Sequence edits in a minibinder against a heme-binding protein

The target was a heme-binding protein from Pseudomonadota.

Target sequence: MDVSITQQILTWEAGQVICRTAVEKAEELGIRINVAVADKGGNLAAFLRMPEAFLHSIDIAIDKAYTAASFGFPTSDWEAIFTEEKMLEIGMPQRDRLVVFGGGIPIVIGDTTLGGIGVSGGSAEQDEICAQAGHAALEALAAS

Starting minibinder sequence: GEYRVLVVDKNNKKDELIVDEDDLDDYAKKYKYVVVLEGLDEEDDSDEEEFIILFPDKDGEVSEIKFKRRKKR

In silico complex, binder last:
Amino acid sequence: MDVSITQQILTWEAGQVICRTAVEKAEELGIRINVAVADKGGNLAAFLRMPEAFLHSIDIAIDKAYTAASFGFPTSDWEAIFTEEKMLEIGMPQRDRLVVFGGGIPIVIGDTTLGGIGVSGGSAEQDEICAQAGHAALEALAAS
Amino acid sequence: GEYRVLVVDKNNKKDELIVDEDDLDDYAKKYKYVVVLEGLDEEDDSDEEEFIILFPDKDGEVSEIKFKRRKKR
Repeated sequence: MDVSITQQILTWEAGQVICRTAVEKAEELGIRINVAVADKGGNLAAFLRMPEAFLHSIDIAIDKAYTAASFGFPTSDWEAIFTEEKMLEIGMPQRDRLVVFGGGIPIVIGDTTLGGIGVSGGSAEQDEICAQAGHAALEALAAS
Repeated sequence: GEYRVLVVDKNNKKDELIVDEDDLDDYAKKYKYVVVLEGLDEEDDSDEEEFIILFPDKDGEVSEIKFKRRKKR
């Protein structure tokens, strides 16, 4: 019986590309964000703060990345989950570090989850758009 | 010319396609995003790769983000 497995760990260079691309999208949208990348273990792997981004959004972005890495689905998906299981809506948002609104997405290449991206600073929808831009840049790197 | 692209749909399903330059915006409007990987008619002797990501925006237009990396060994 094997007592361990091999796992791929997101490189800091890929994390940097994700963060930079998310910031570039935020500039296009006219918002100021914090963007965080968490690896599959939930560790902060990369982070960028735009000057004038809200200070409270620092931890929110980090927690969005953590939440998305942990559950493997976008943090915007919690709304549908709560519609199907109403008692979770009362309990889940009270969990430490759990973010249940948009702006966090899992990092997925092929069938492998490598971590999560979290963006905070605009609307939940704008935050998710910036995170998606970061993921698209990673897709380009992986496909080349 | 023609480009090799990666398209990603709203369900995160991926496909690689060959798309004429004149059709890129139409493809970008149909997908969550489109990554332009390379032009098939281009000479490329630079030390850098350039990637273009195309997104549909709220007004039904297409926005783009470009980034570069050094070519790897």

All structures and binding outcomes described here were computational predictions, and none was measured experimentally.

The first variant introduced F51L/I53V into strand 4 of the starting binder, a baseline with no reliable placement on the target and thus no assignable contacts. Predicted affinity fell. The variant, with two smaller hydrophobic side chains, could not be placed either, so contacts did not explain the loss.

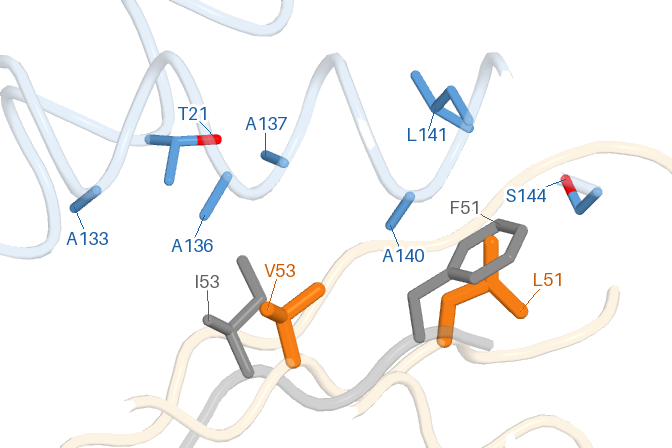
F51L/I53V near target A136, A137, A140 and S144, with old side chains in gray, new ones in orange and target residues in blue. These views use one predicted model apiece and draw its polar contacts as dashes; the text follows the consensus of the predictions, so the two can differ.

K66R exchanged one positive side chain for another on strand 5, again with no known contacts. Predicted affinity was essentially unchanged. The binding mode remained unresolved, and the starting design stayed the baseline.

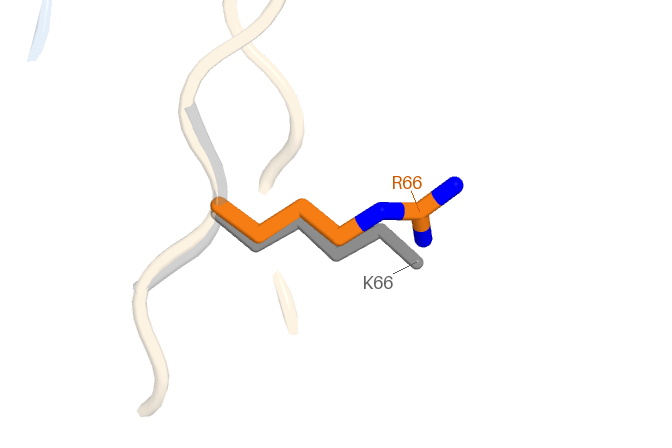
K66R, with no target residue close enough to be drawn.

F55M replaced a strand 4 phenylalanine whose partners were likewise undefined. Predicted affinity rose sharply, and the variant became the baseline. The binder now took a defined position, with M55 against target K25, Q132 and A133. A flexible methionine probably fitted this helical surface where a rigid ring could not.

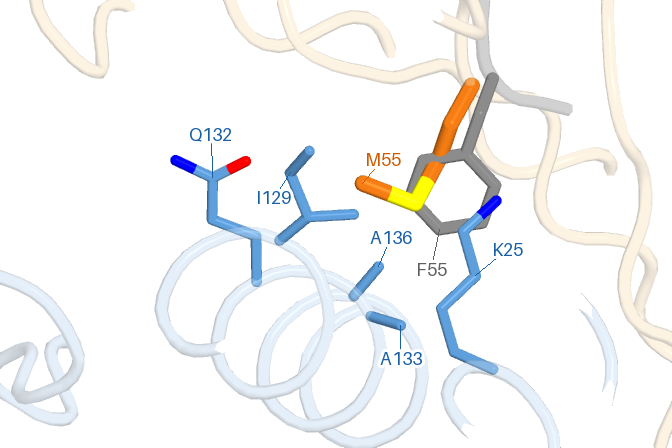
F55M with target K25, Q132 and A133.

K14N/F67K altered a loop lysine that formed a salt bridge with target E139 and a hydrogen bond to the target V108 backbone, and a strand 5 phenylalanine lying on target V17, A137, A140 and L141. The predicted loss was large. No reliable complex emerged, plausibly because a charge had entered a hydrophobic patch, although the lost salt bridge may also have mattered.

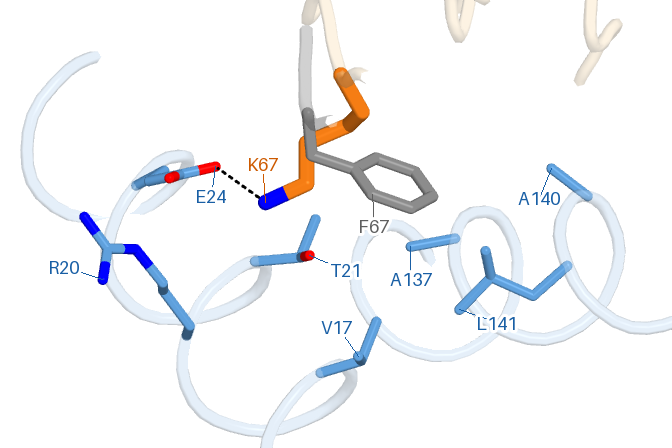
F67K with target V17, A137, A140 and L141.

In Y33T/F51V, the original loop tyrosine hydrogen-bonded to target H135 and E139 and rested on A136, while the phenylalanine covered target A140 and S144. This variant ranked far worse and had no dependable placement. Removing both rings probably cost too much packing surface, but their shares could not be separated.

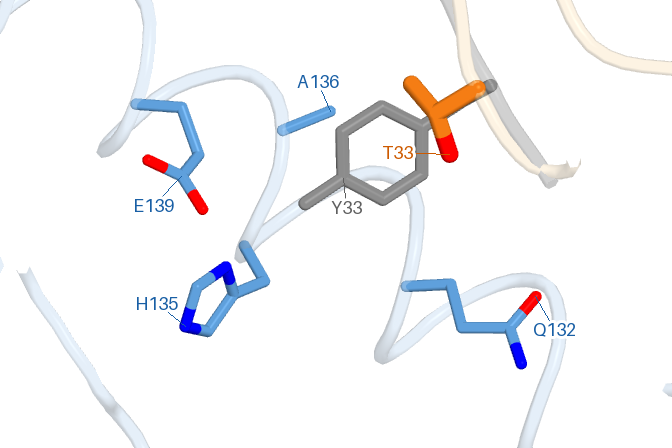
Y33T laid onto the earlier design's pose, with target H135, A136 and E139.

R69V/R70P replaced two strand 5 arginines: binder R69 touched target L141 and hydrogen-bonded to S144, whereas binder R70 had no consistent partner. Predicted affinity was higher, and both edits were carried forward. The valine kept the contact with target L141, and the proline made no lasting contact. A compact nonpolar group may suit that leucine, or proline may have stiffened the chain.

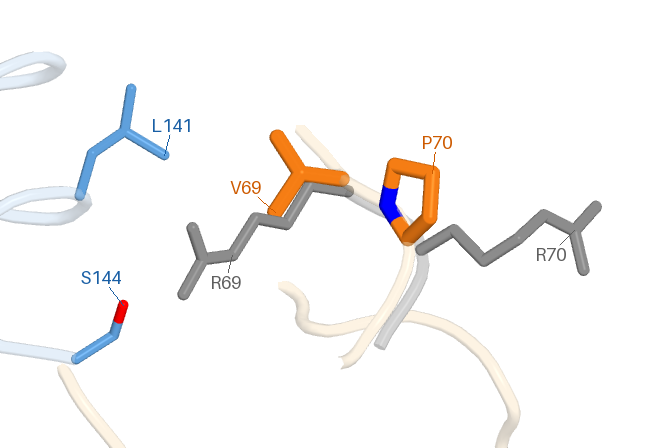
R69V/R70P with target L141 and S144.

L37F/E64L changed a strand 3 leucine seated on target A140 and A143 and a strand 5 glutamate that only grazed target E28. Predicted affinity fell steeply. The new residues had the same partners as the old, so the contacts left the loss unexplained.

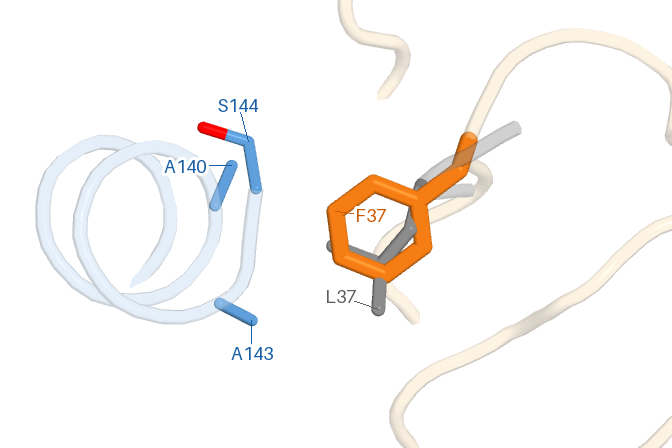
L37F with target A140, A143 and S144.

M55Y put tyrosine in place of the methionine lying against target K25, Q132 and A133. A large predicted loss followed, and the binder could no longer be placed with confidence. Together with the original phenylalanine, this suggested that the site had little room for an aromatic ring.

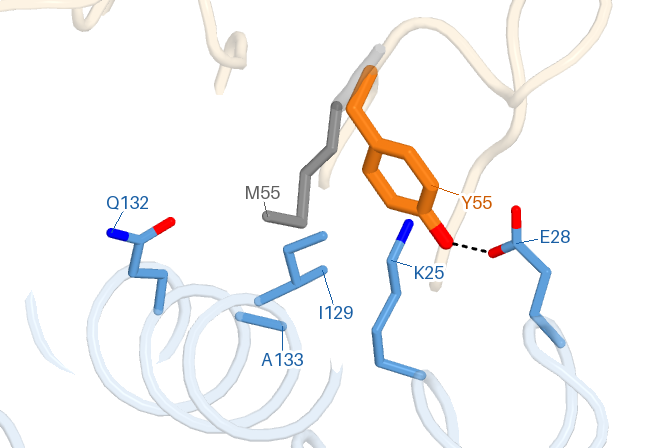
M55Y with target K25, I129, Q132 and A133.

K14L/V35D replaced the lysine paired with target E139 and a strand 3 valine resting on target A136 and A140. Predicted affinity was much lower, with no well-defined complex. Burying an aspartate against two alanines would probably be costly, and leucine could not make the lysine's polar bonds, so either edit could have contributed.

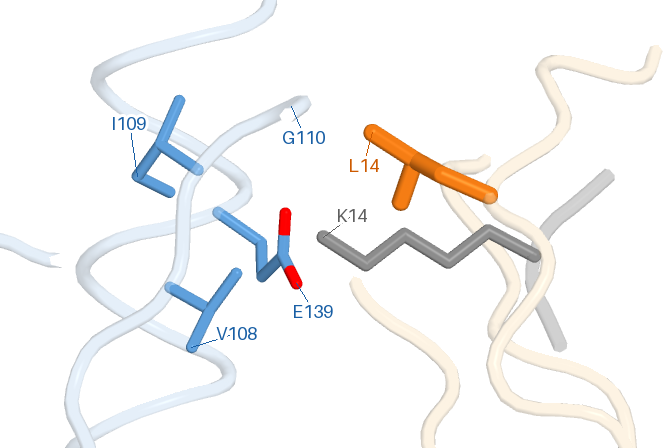
K14L laid onto the earlier design's pose, with target V108 and E139.

I65V shortened a strand 5 side chain that touched target T21 and K25. The variant ranked about level with the baseline and was not adopted. Valine reached target K25 but not T21, suggesting that the extra methyl group of isoleucine added little.

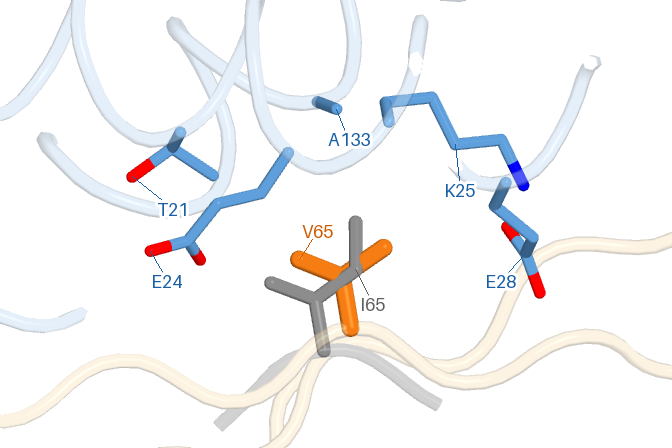
I65V with target T21, E24 and K25.

K32R edited a loop lysine that leaned on target Q132. Predicted affinity held steady, and lysine was retained. Arginine made the same contact, as might be expected of another long, positive side chain.

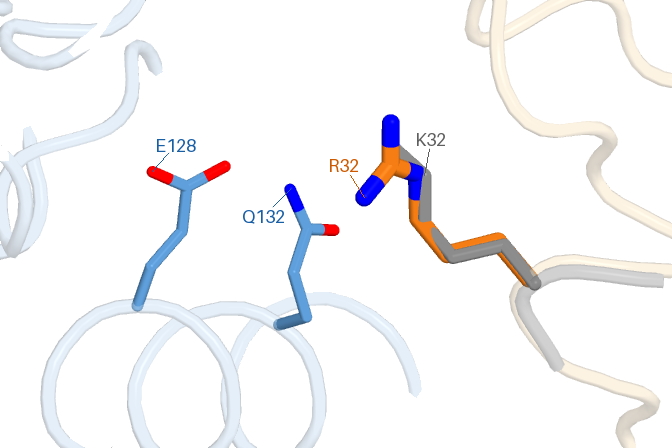
K32R with target E128 and Q132.

K14N/Y33V changed the lysine bonded to target V108 and E139 and the tyrosine, which in this baseline contacted only target A136. The pair produced a predicted gain and became the baseline. Binder N14 hydrogen-bonded to target E139, and binder V33 met target Q132, which binder K32 and M55 ceased to touch. Binder V8 also settled onto target H135, A136 and E139, possibly using room vacated by the ring. That asparagine was tolerated here pointed to F67K as the likelier cause of the K14N/F67K loss.

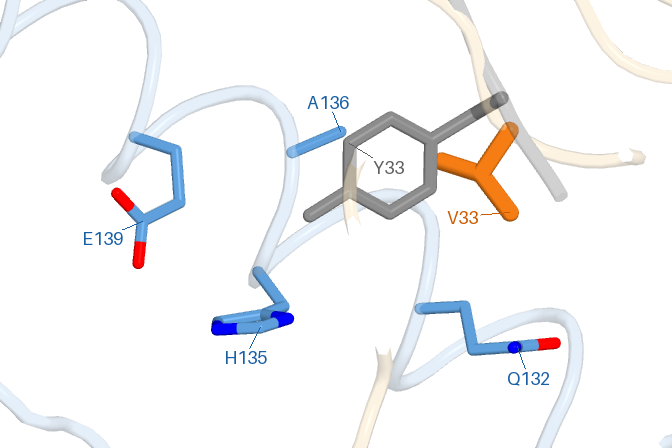
Y33V with target Q132, H135, A136 and E139.

D9L/V33M replaced a loop aspartate in marginal contact with target H135 and the valine on target Q132. It ranked far worse. Leucine found no steady partner, methionine reached target Q132 and A136, and binder V8 lost its contacts with that helix. The longer side chain may have displaced V8, although D9L could also have reshaped the loop.

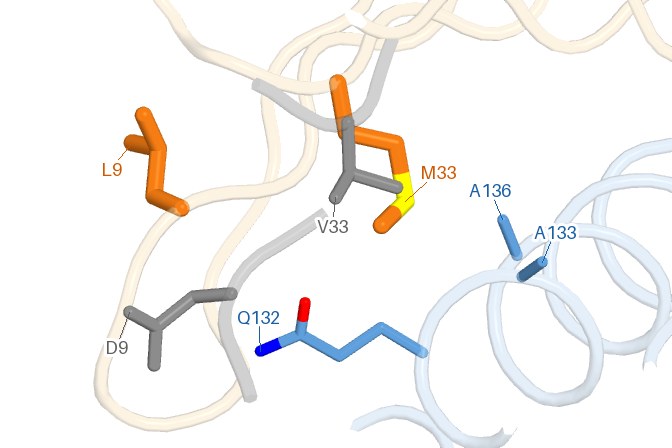
D9L/V33M with target Q132, A133 and A136.

V33Y alone restored tyrosine where valine touched target Q132. Predicted affinity fell. The tyrosine lay on target A136 and E139 and hydrogen-bonded to the latter, but binder V8 again lost its packing. This single edit supported the idea that a large residue at binder position 33 competes with V8, and that the added hydrogen bond did not compensate.

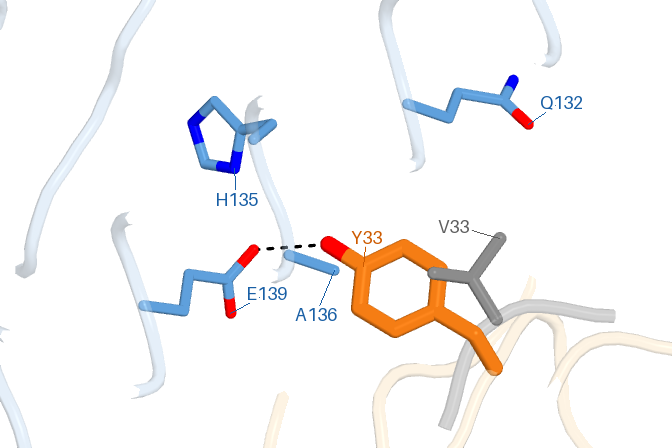
V33Y with target Q132, A136 and E139.

R4A/K58E changed two peripheral positive residues, a strand 1 arginine that brushed target A143 and a loop lysine at the edge of target E28 and L29. Predicted affinity was far lower, and the binder's position became uncertain. Such slight contacts explained little, though repulsion between the new glutamate and target E28 was possible.

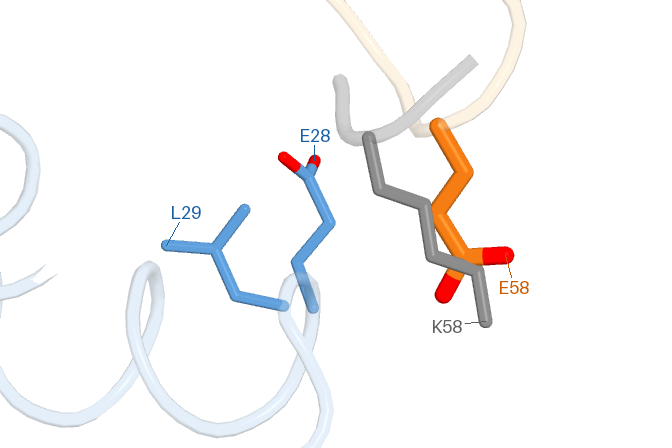
K58E laid onto the earlier design's pose, with target E28 and L29.

N11D gave a negative charge to a loop position that rested on target P74. The result was a predicted loss. The aspartate sat close to target D77, and binder N12 lost its hydrogen bond to the target P106 backbone. Repulsion between the two acids probably shifted the loop.

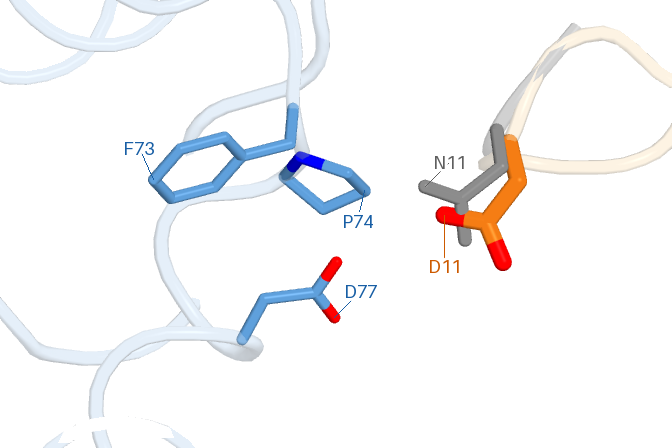
N11D with target F73, P74 and D77.

N14K/M55F reverted the asparagine bonded to target E139 and the methionine, by now lying on target K25, I129 and A133. Predicted affinity fell markedly, leaving no trustworthy placement. Lysine at binder position 14 had been compatible with a defined complex, whereas no ring at position 55 had been, making M55F the likelier cause.

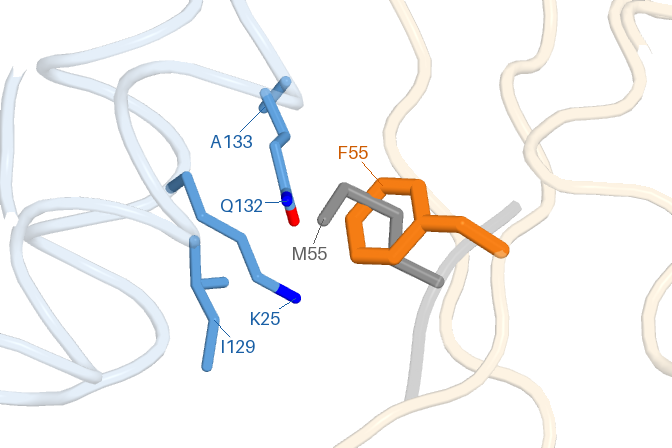
M55F with target K25, I129 and A133.

N14I/S63Y replaced two hydrogen-bonding residues, the loop asparagine at target E139 and a strand 5 serine at target E28. The variant ranked worse. Both new side chains merely lay against those glutamates, and binder V8 lost its packing. Binder K32 regained target Q132 and the binder K58 backbone bonded to target E28, but binder D57 came near that same acid. The added contacts apparently did not offset the lost ones and the like-charge approach.

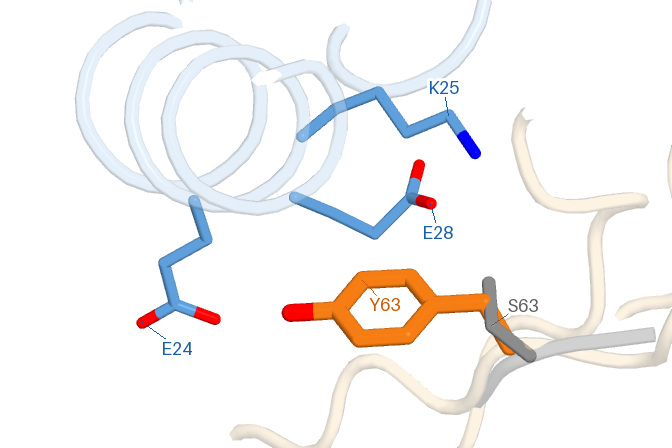
S63Y with target E24, K25 and E28.

K10H/F51Y edited a loop lysine that lay along target P74 and I105, hydrogen-bonded to S76 and formed a salt bridge with E128, together with the phenylalanine on target A140 and S144. There was a large predicted loss. Tyrosine kept target A140 and hydrogen-bonded to S144, but histidine made no stable contact, and binder V8, N11 and N12 lost their links to target H135, P74 and P106, respectively. The lysine probably anchored this loop, although neither edit was tested alone.

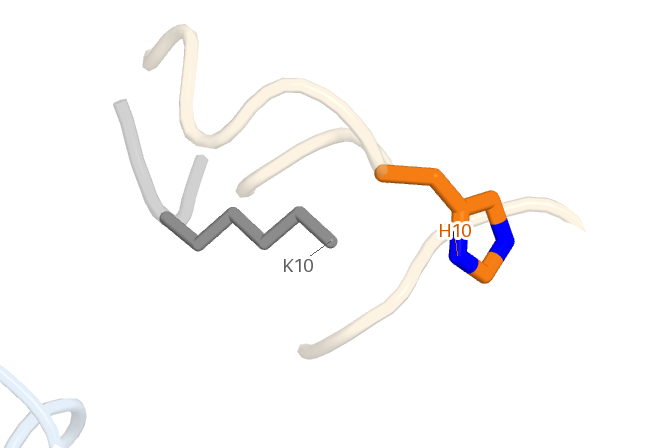
K10H, with the old binder laid onto the new pose and no target residue close enough to be drawn.

The best design overall carried K14N/Y33V/F55M/R69V/R70P. It had a confidently modelled interface and far higher predicted affinity than the start.

Final sequence: GEYRVLVVDKNNKNDELIVDEDDLDDYAKKYKVVVVLEGLDEEDDSDEEEFIILMPDKDGEVSEIKFKVPKKR

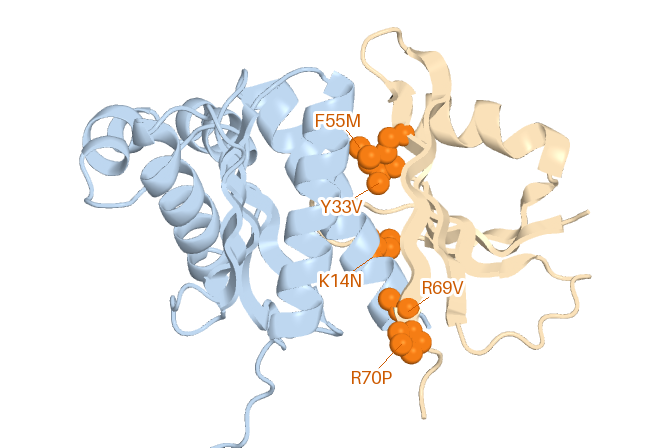
The whole final complex, with the target in pale blue, the binder in pale orange and side chains that differ from the start as orange spheres.

The predictions favored a hydrophobic sheet face laid across the target's alanine-rich helical surface. Binder V35, L37, F51 and I53 covered target A136, A137, A140 and A143, while binder F67 and V69 met target L141. Binder position 55 gave the clearest preference, flexible methionine over aromatic rings, and position 65 accepted isoleucine or valine. At binder position 33, valine was preferred to tyrosine, apparently because it let V8 reach the helix.

Around this core, the predictions favored matched polar partners: binder K10 for target S76 and E128, neutral N11 near target D77, N12 for the target P106 backbone, and the hydrogen-bond donors N14 and S63 for target E139 and E28. They argued against rings at binder position 55, bulk at 33 and an acid at 11. With less certainty, because those edits came in pairs, they also disfavored charges at binder positions 35 and 67, a ring at 37, an acid near target E28, and removal of the binder's K10.